# Tuning a minibinder against a HEAT repeat protein

The target, a HEAT repeat domain-containing protein from Planctomycetia, has this sequence: MDAMDENSLAKWVKYLSRGKGYASASCDFAELIWSDAVTQQQQIELLKTADANVRRAVAWAVSDLSRDNDAMRYLVNECFNDSDAGVRRNVWFAIRDTQCLSYDQKQQLVEKLGEEQDKVVLKLVHDVSSARQL

The starting design is an 85-residue minibinder: MSEEEREILRELHEKAYFVGEVVAEARETKPPDYEEIMNEALEEIEKLLKKIEELSKKYPEIRPRLDKIHIYLEYIREIIEEDMQ

This is the structural model for those sequences.
Amino acid sequence: MDAMDENSLAKWVKYLSRGKGYASASCDFAELIWSDAVTQQQQIELLKTADANVRRAVAWAVSDLSRDNDAMRYLVNECFNDSDAGVRRNVWFAIRDTQCLSYDQKQQLVEKLGEEQDKVVLKLVHDVSSARQL
Amino acid sequence: MSEEEREILRELHEKAYFVGEVVAEARETKPPDYEEIMNEALEEIEKLLKKIEELSKKYPEIRPRLDKIHIYLEYIREIIEEDMQ
């Protein structure tokens, strides 16, 4: 599958930026991420620079695919304290379930987490922190 | 993964995310119909969890992804129940 051209990506970003009510668009966009039409580099750039609605969509798609790739590694290491609670929820799901991180690496991320107020994130972090090393 | 399985996951993800967003917004804004919104969210969560259980039996290949949606919905339910006692 060929990488998506910049104009098509910009249209998706604009559409996703509208926020609530566009959950179907987020799912369709996730398929573009899963198929590599939105490249790893594009995924990382969106996580760095896009608004929260777009970052949330990317975070979900990357977390759900759960492959050991550049976007996944960026997500778990750089987005665990994102300003948006929805992004953080997806990141901590990824941290909990990923095989890309060792037990010790996951515990280090728990130690790096600052103040957290979102109850879903807190439940996910508790799951990670209370896991036993096997 | 079949196209049918992909469409099932897309629909479930969309519905689960929508419930989570409705609950989060209501918790932030505290609208006059807060309790009604939360009761409707609980009903939708229960319906989705039952559907996930059925689909897990019919489509064992996508169970890991269904389990992720299941856990998310359980967390949202726990948050609502904690708020409403």
């Amino acid at each position: 599958m060929d990488a998506m051209d910049e104009n098509s990506l910009a249209k998706w970003v604009k559409y996703l930026s509208r926020g609530k009510g566009y959950a179907s668009a987020s799912c369709d966009f996730a398929e573009l991420i899963w198929s590599d039409a939105v490249t790893q580099q594009q995924q990382i750039e969106l996580l760095k620079t896009a608004d929260a609605n777009v970052r949330r969509a990317v975070a979900w798609a990357v977390s759900d695919l759960s492959r050991d790739n550049d976007a996944m590694r960026y997500l778990v290491n750089e987005c665990f304290n994102d300003s948006d609670a929805g992004v953080r929820r997806n990141v901590w799901f990824a941290i909990r379930d990923t095989q890309c991180l060792s037990y010790d690496q996951k515990q280090q991320l728990v130690e790096k987490l600052g103040e957290e107020q979102d109850k879903v994130v807190l439940k996910l972090v508790h799951d990670v922190s209370s896991a036993r090393q096997l | 993964m079949s196209e049918e399985e992909r469409e099932i996951l897309r629909e479930l993800h969309e519905k689960a995310y929508f419930v989570g967003e409705v609950v989060a917004e209501a918790r932030e804004t505290k609208p006059p119909d807060y309790e009604e919104i939360m009761n409707e969210a609980l009903e939708e969560i229960e319906k989705l969890l039952k559907k996930i259980e059925e689909l897990s039996k019919k489509y064992p290949e996508i169970r890991p992804r269904l389990d992720k949606i299941h856990i998310y919905l359980e967390y949202i339910r726990e948050i609502i129940e904690e708020d409403m006692q």

The site is a largely helical surface. The binder's first helix lies against target A23, S24, C27 and W60, near the acidic D28 and E31. Its third helix runs from target S63 and D64, across F93, to a stretch where the nonpolar V120 and L124 sit among K119, K123 and D127.

Each variant is built on the best design so far, the current lead, and compared with it. However plausible they seem, all structures and binding effects here are computed, not measured.

## 1. Y72R

With Y72R introduced in the third helix, predicted affinity holds about steady. The tyrosine rests against target F93, whereas the arginine finds no lasting partner. The binder's salt bridges from E82 to target K123 and from D83 to target K119 also lapse, while binder H13 gains a hydrogen bond to target S26. The tyrosine's contact appears dispensable, but the starting design remains the lead.

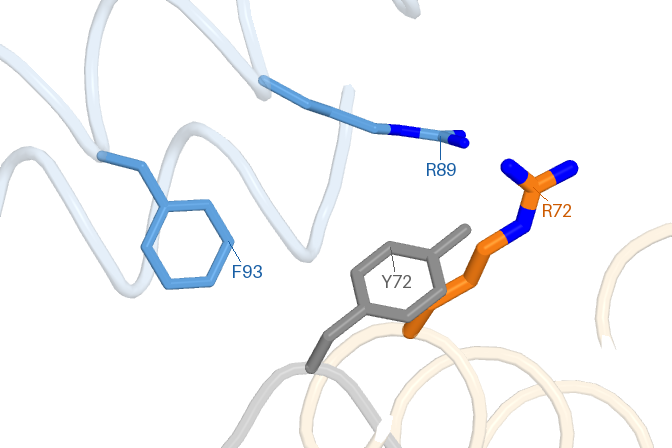
Y72R beside target R89 and F93, with the old side chain gray, the new one orange and target residues blue. Dashes in these pictures mark polar contacts in a single prediction; the text goes by what most predictions agree on, which may be fewer bonds.

## 2. I71T

Calculations indicate that I71T, in the third helix, favors complex formation. Threonine keeps the isoleucine's contact with target F93 and adds a hydrogen bond to target R96, so a small polar side chain seems to suit this border between a ring and a charge. Binder K68 also gains hydrogen bonds to target N90 and the W60 backbone, while H13 switches its bond from target W60 to S26. I71T is carried forward.

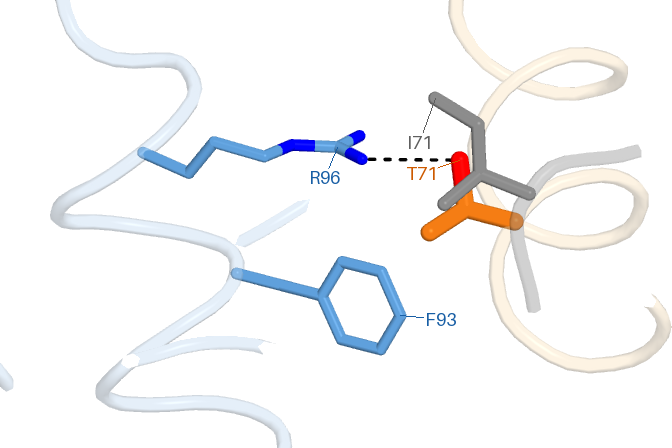
I71T with target F93 and R96.

## 3. H13F and K68F

The predicted effect of H13F with K68F is strongly negative, and no reliable pose emerges. In the lead, H13 on the first helix nestles against target A23, C27 and W60 and bonds to S26. K68 on the third lies against target W60 and F93 while bonding to S63, N90 and the W60 backbone. Phenylalanine can make none of these hydrogen bonds, a plausible cause, although neither replacement can be blamed alone. Both are dropped.

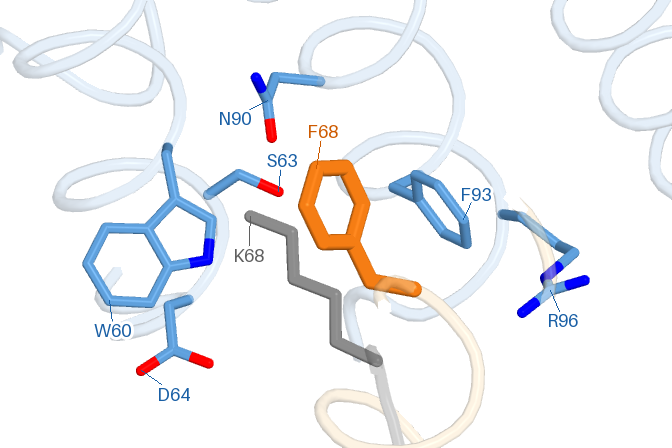
K68F among target W60, S63, D64, N90, F93 and R96.

## 4. E82L

The E82L variant is predicted to bind far less strongly than the current lead. Near the end of the third helix, the glutamate forms a salt bridge with target K123; leucine holds on to nothing. The binder shifts, and its first helix makes new contacts with target G21, S26 and C27. The negative charge may help position this end of the binder, so E82 stays.

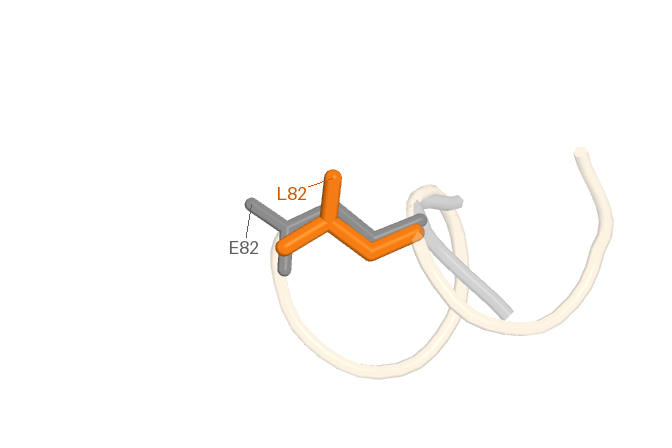
E82L, with the old binder laid onto the new pose and no target residue near enough to draw.

## 5. T71R

With T71R introduced, predicted affinity falls sharply. Threonine fits against target F93 and bonds to R96, but the arginine variant cannot be placed with confidence. A long, positive side chain would probably crowd this spot and repel R96. The lead keeps T71.

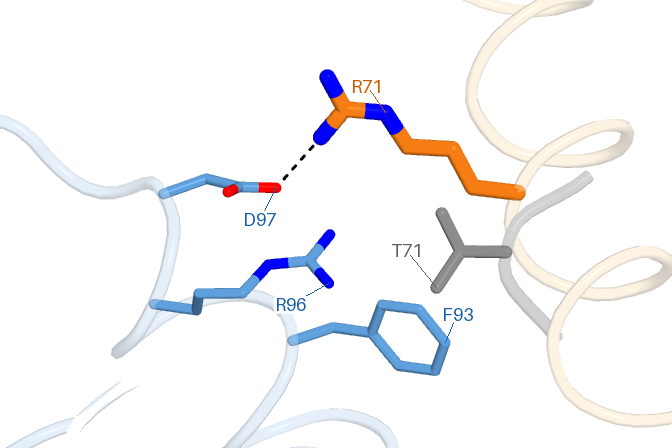
T71R near target F93, R96 and D97.

## 6. Y75I

Y75I is calculated to be roughly neutral toward complex formation. This third-helix tyrosine lies on target K123 and L124 and hydrogen-bonds to D127. Isoleucine gives up that bond, keeps both packing partners and adds target V120. The extra nonpolar contact may offset the lost polar one. The lead is unchanged.

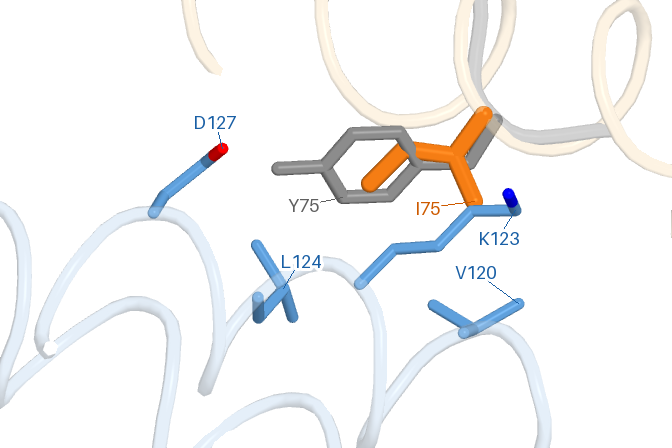
Y75I with target V120, K123, L124 and D127.

## 7. K68H and E78D

The computed effect of K68H with E78D is severely negative, leaving no trustworthy complex. Both replacements shorten a third-helix side chain. Histidine may fall short of the lysine's partners, target W60, S63 and N90. Aspartate keeps the charge of E78 but may not reproduce its packing and salt bridge with target K123. Either or both could be responsible, and neither is kept.

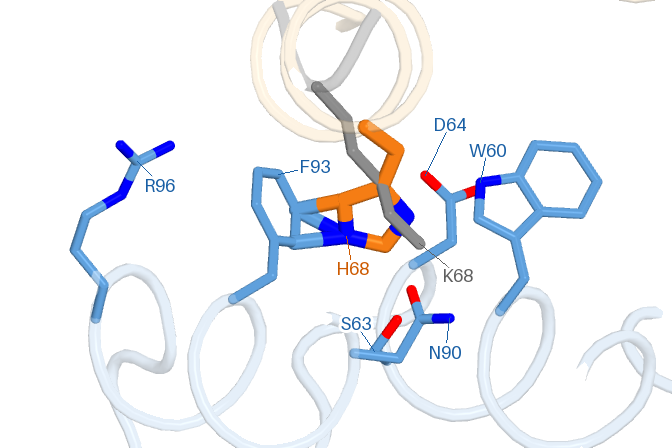
K68H among target W60, S63, D64, N90, F93 and R96.

## 8. K68E and E82Q

The variant carrying K68E and E82Q is expected to bind much less strongly than the current lead, and its placement is uncertain. Glutamate at 68 cannot donate the lysine's hydrogen bonds and would bring negative charge near target D64. Glutamine at 82 removes the charge that pairs with target K123. The two effects cannot be separated, and the pair is discarded.

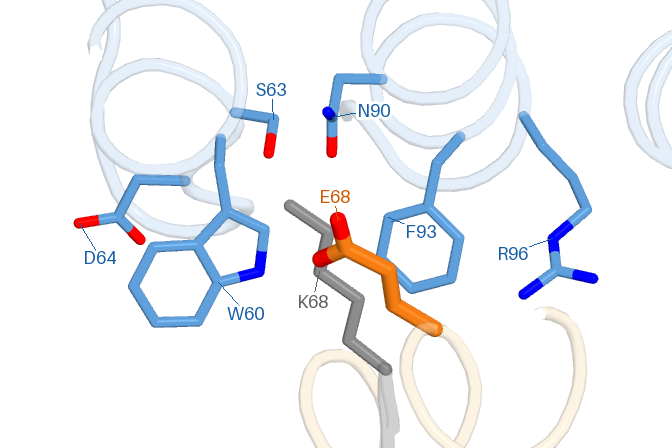
K68E among target W60, S63, D64, N90, F93 and R96.

## 9. Y72W

With Y72W introduced, modelled affinity falls. In the current lead the tyrosine rests on target V120, whereas tryptophan only grazes target R89 and F93. Binder K68 also loses its bond to target N90, and R10 and H13 lose theirs to target S24 and S26. Since arginine was tolerated here earlier, the trouble may be the broad, rigid ring more than the lost tyrosine contact. Y72 stays.

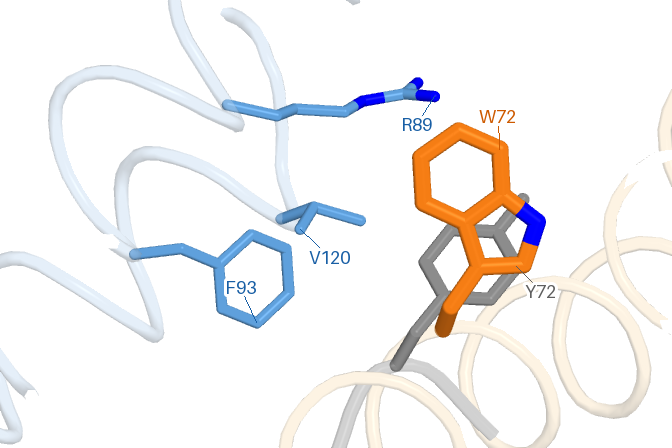
Y72W with target R89, F93 and V120.

## 10. E78K

Calculations indicate that E78K strongly disfavors complex formation, with no dependable pose found. The glutamate both lies along target K123 and pairs with its charge. Lysine would turn that attraction into repulsion, which probably explains the result. The lead retains E78.

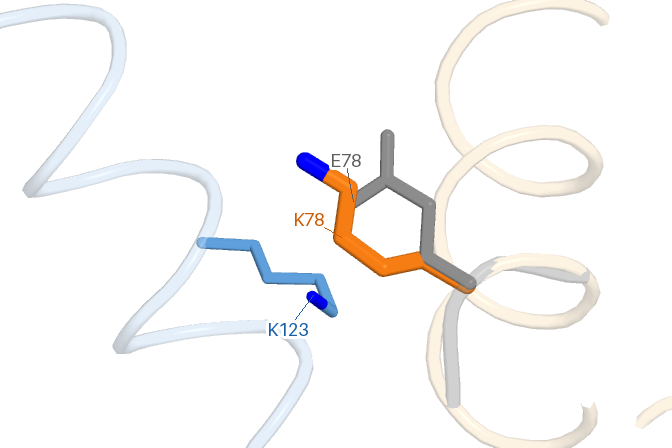
E78K near target K123, with the variant laid onto the earlier design's pose.

## 11. E82Y

The predicted effect of E82Y is negative, though milder than that of E82L. Again the salt bridge to target K123 disappears, the new side chain finds no stable partner and the binder shifts. Binder E14 moves from target A23 to C27, and Y17 settles on target S26 and W60. That both uncharged replacements disturb the pose suggests a role for the acid, although variant 1 lost the same bridge without clear cost. E82 is kept.

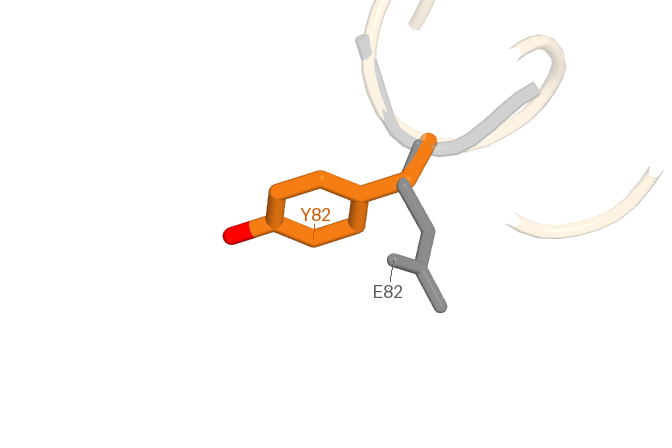
E82Y, with the old binder laid onto the new pose and no target residue within drawing range.

## 12. I79T

The I79T variant is predicted to bind less strongly than the current lead. This third-helix isoleucine packs against target K119 and K123, while threonine touches only K119. Binder T71 also loses its bond to target R96. Lysines have long hydrocarbon stems, which a smaller, more polar residue probably covers less well. I79 remains.

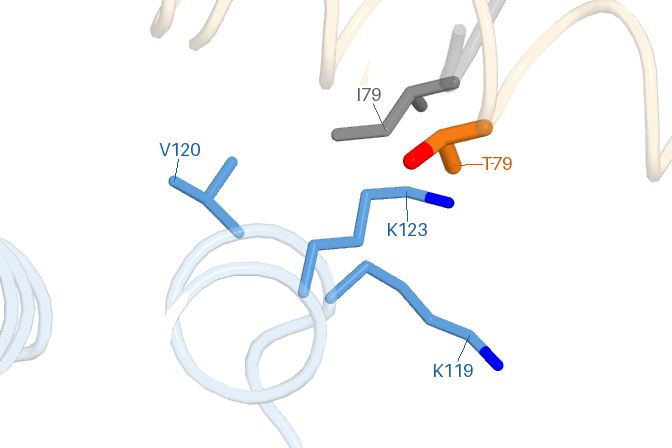
I79T with target K119, V120 and K123.

## 13. A24E

With A24E introduced in the first helix, predicted affinity rises. The alanine has no lasting contact with the target, but glutamate reaches target R89 and forms a salt bridge. That gain apparently outweighs the nearby like charge of target D118 and the loss of binder H13's bond to target S26. A24E joins I71T in the lead.

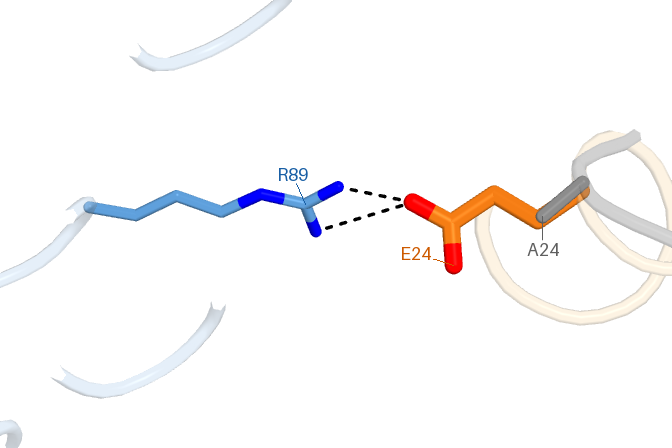
A24E with target R89.

## 14. R27K

R27K is calculated to disfavor complex formation heavily. On the first helix, arginine and lysine alike sit close to the positive charge of target K119. Binder D83 loses its salt bridge to K119, but that also happened in variant 1 with little consequence. The contacts do not explain so large a drop. R27 stays.

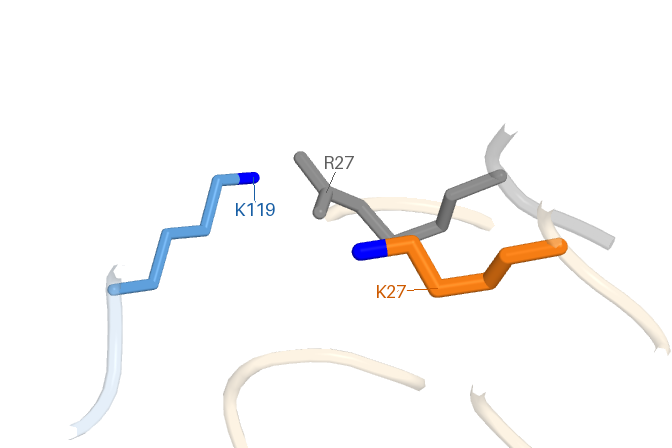
R27K near target K119.

## 15. K68M and D83H

The modelled effect of K68M with D83H is strongly negative, and no convincing pose results. Methionine resembles lysine in length and might still lie on target F93, but it lacks the amino group that bonds to target S63. Histidine removes the acid that pairs with target K119. The blame cannot be divided, and both replacements are left behind.

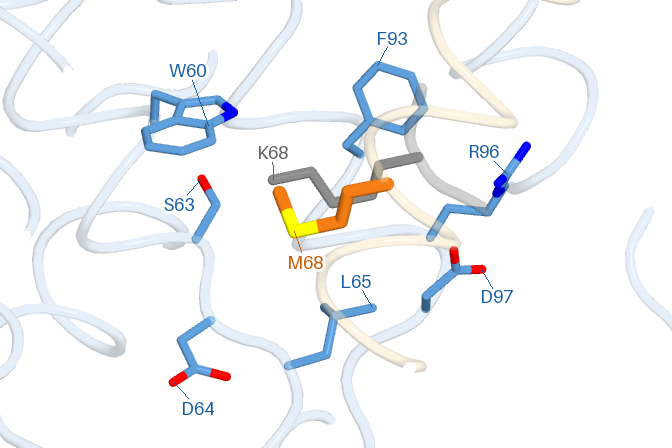
K68M among target W60, S63, D64, L65, F93, R96 and D97.

## 16. E74R and Y75I

The variant with E74R and Y75I is predicted to bind more strongly than the current lead. On the third helix, E74 has no regular partner, whereas arginine forms a salt bridge with target D127. Isoleucine again trades the tyrosine's bond to D127 for contact with target V120, keeping K123 and L124. Because Y75I alone was neutral on an earlier lead, the arginine probably supplies the gain, though the two may cooperate. Both are carried forward.

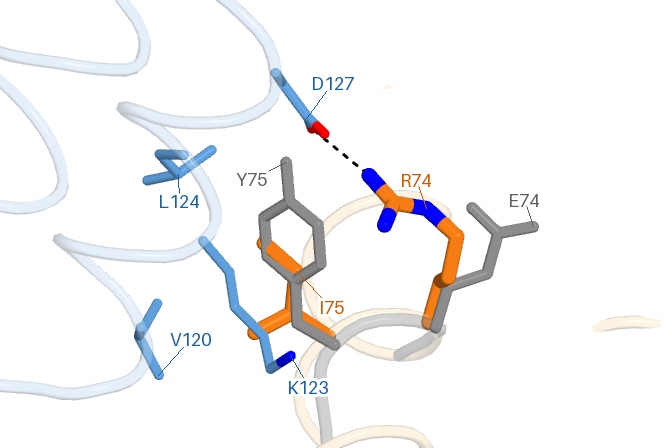
E74R and Y75I with target V120, K123, L124 and D127.

## 17. I79V

With I79V introduced, computed affinity falls. Valine, one carbon smaller than isoleucine, keeps contact with target K119 but loses K123, just as threonine did. Since valine is nonpolar, reach now looks like a better explanation than polarity for both results. The lead keeps I79.

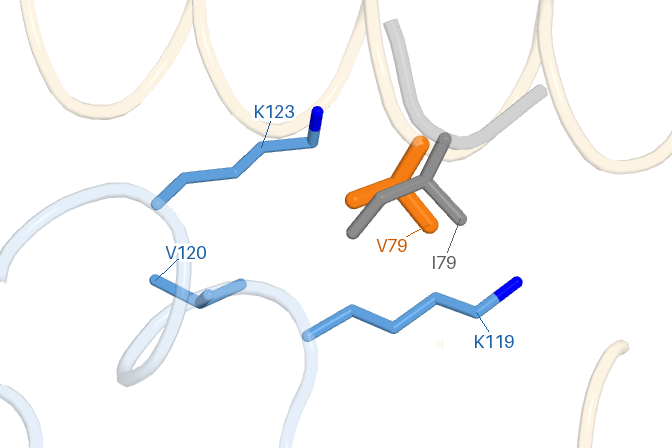
I79V with target K119, V120 and K123.

## 18. H13K

Calculations indicate that H13K is about neutral toward complex formation. In the current lead, histidine packs against target A23, C27 and W60 and bonds to W60 and the A23 backbone. Lysine keeps the C27 and W60 packing and bonds to target S26 instead, while binder D83 loses its bridge to target K119. Either side chain seems able to combine packing with hydrogen bonding here. H13 is retained.

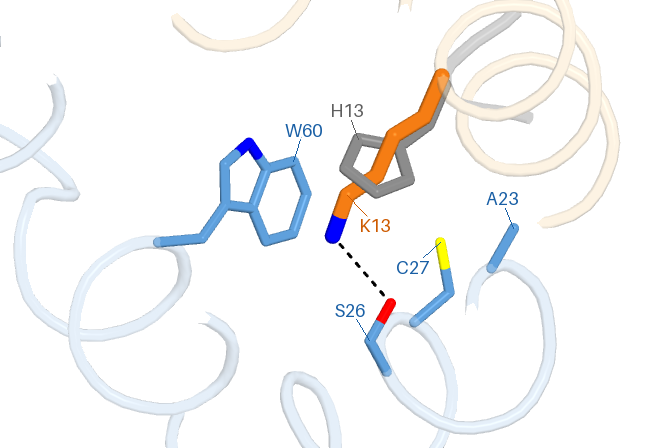
H13K with target A23, S26, C27 and W60.

## The final design

The best design comes from variant 16 and carries A24E, I71T, E74R and Y75I. It is predicted to bind far better than the starting design, with a confidently modelled interface.

Its sequence is: MSEEEREILRELHEKAYFVGEVVEEARETKPPDYEEIMNEALEEIEKLLKKIEELSKKYPEIRPRLDKIHTYLRIIREIIEEDMQ

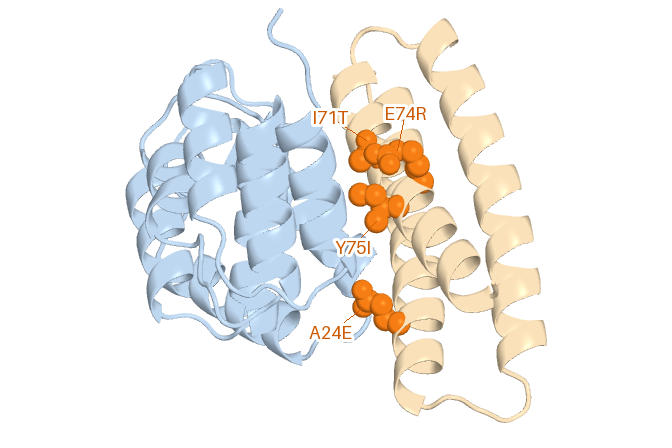
The final complex, with the target pale blue, the binder pale orange and side chains that differ from the start as orange spheres.

## What this target wants

The predictions favor a third helix that combines close packing with matched charges. Binder position 71 suits a small hydrogen-bonding residue beside target F93 and R96. Position 74 suits arginine opposite target D127, and 75 accepts tyrosine or isoleucine over target L124. Position 79 does best with isoleucine, which spans target K119 and K123, while 78 and 82 favor glutamates facing K123. Lysine at 68, bonding to target S63 and the W60 backbone, looks worth keeping, although it was only ever replaced alongside another residue.

On the first helix, the predictions favor glutamate at 24 to meet target R89, and histidine or lysine at 13 against target C27 and W60. They also prefer arginine to lysine at 27, for reasons the contacts leave open.

The changes they warn against are a long, positive side chain at 71, tryptophan at 72, charge reversal at 78, a smaller residue at 79 and a hydrophobic one in place of the acid at 82.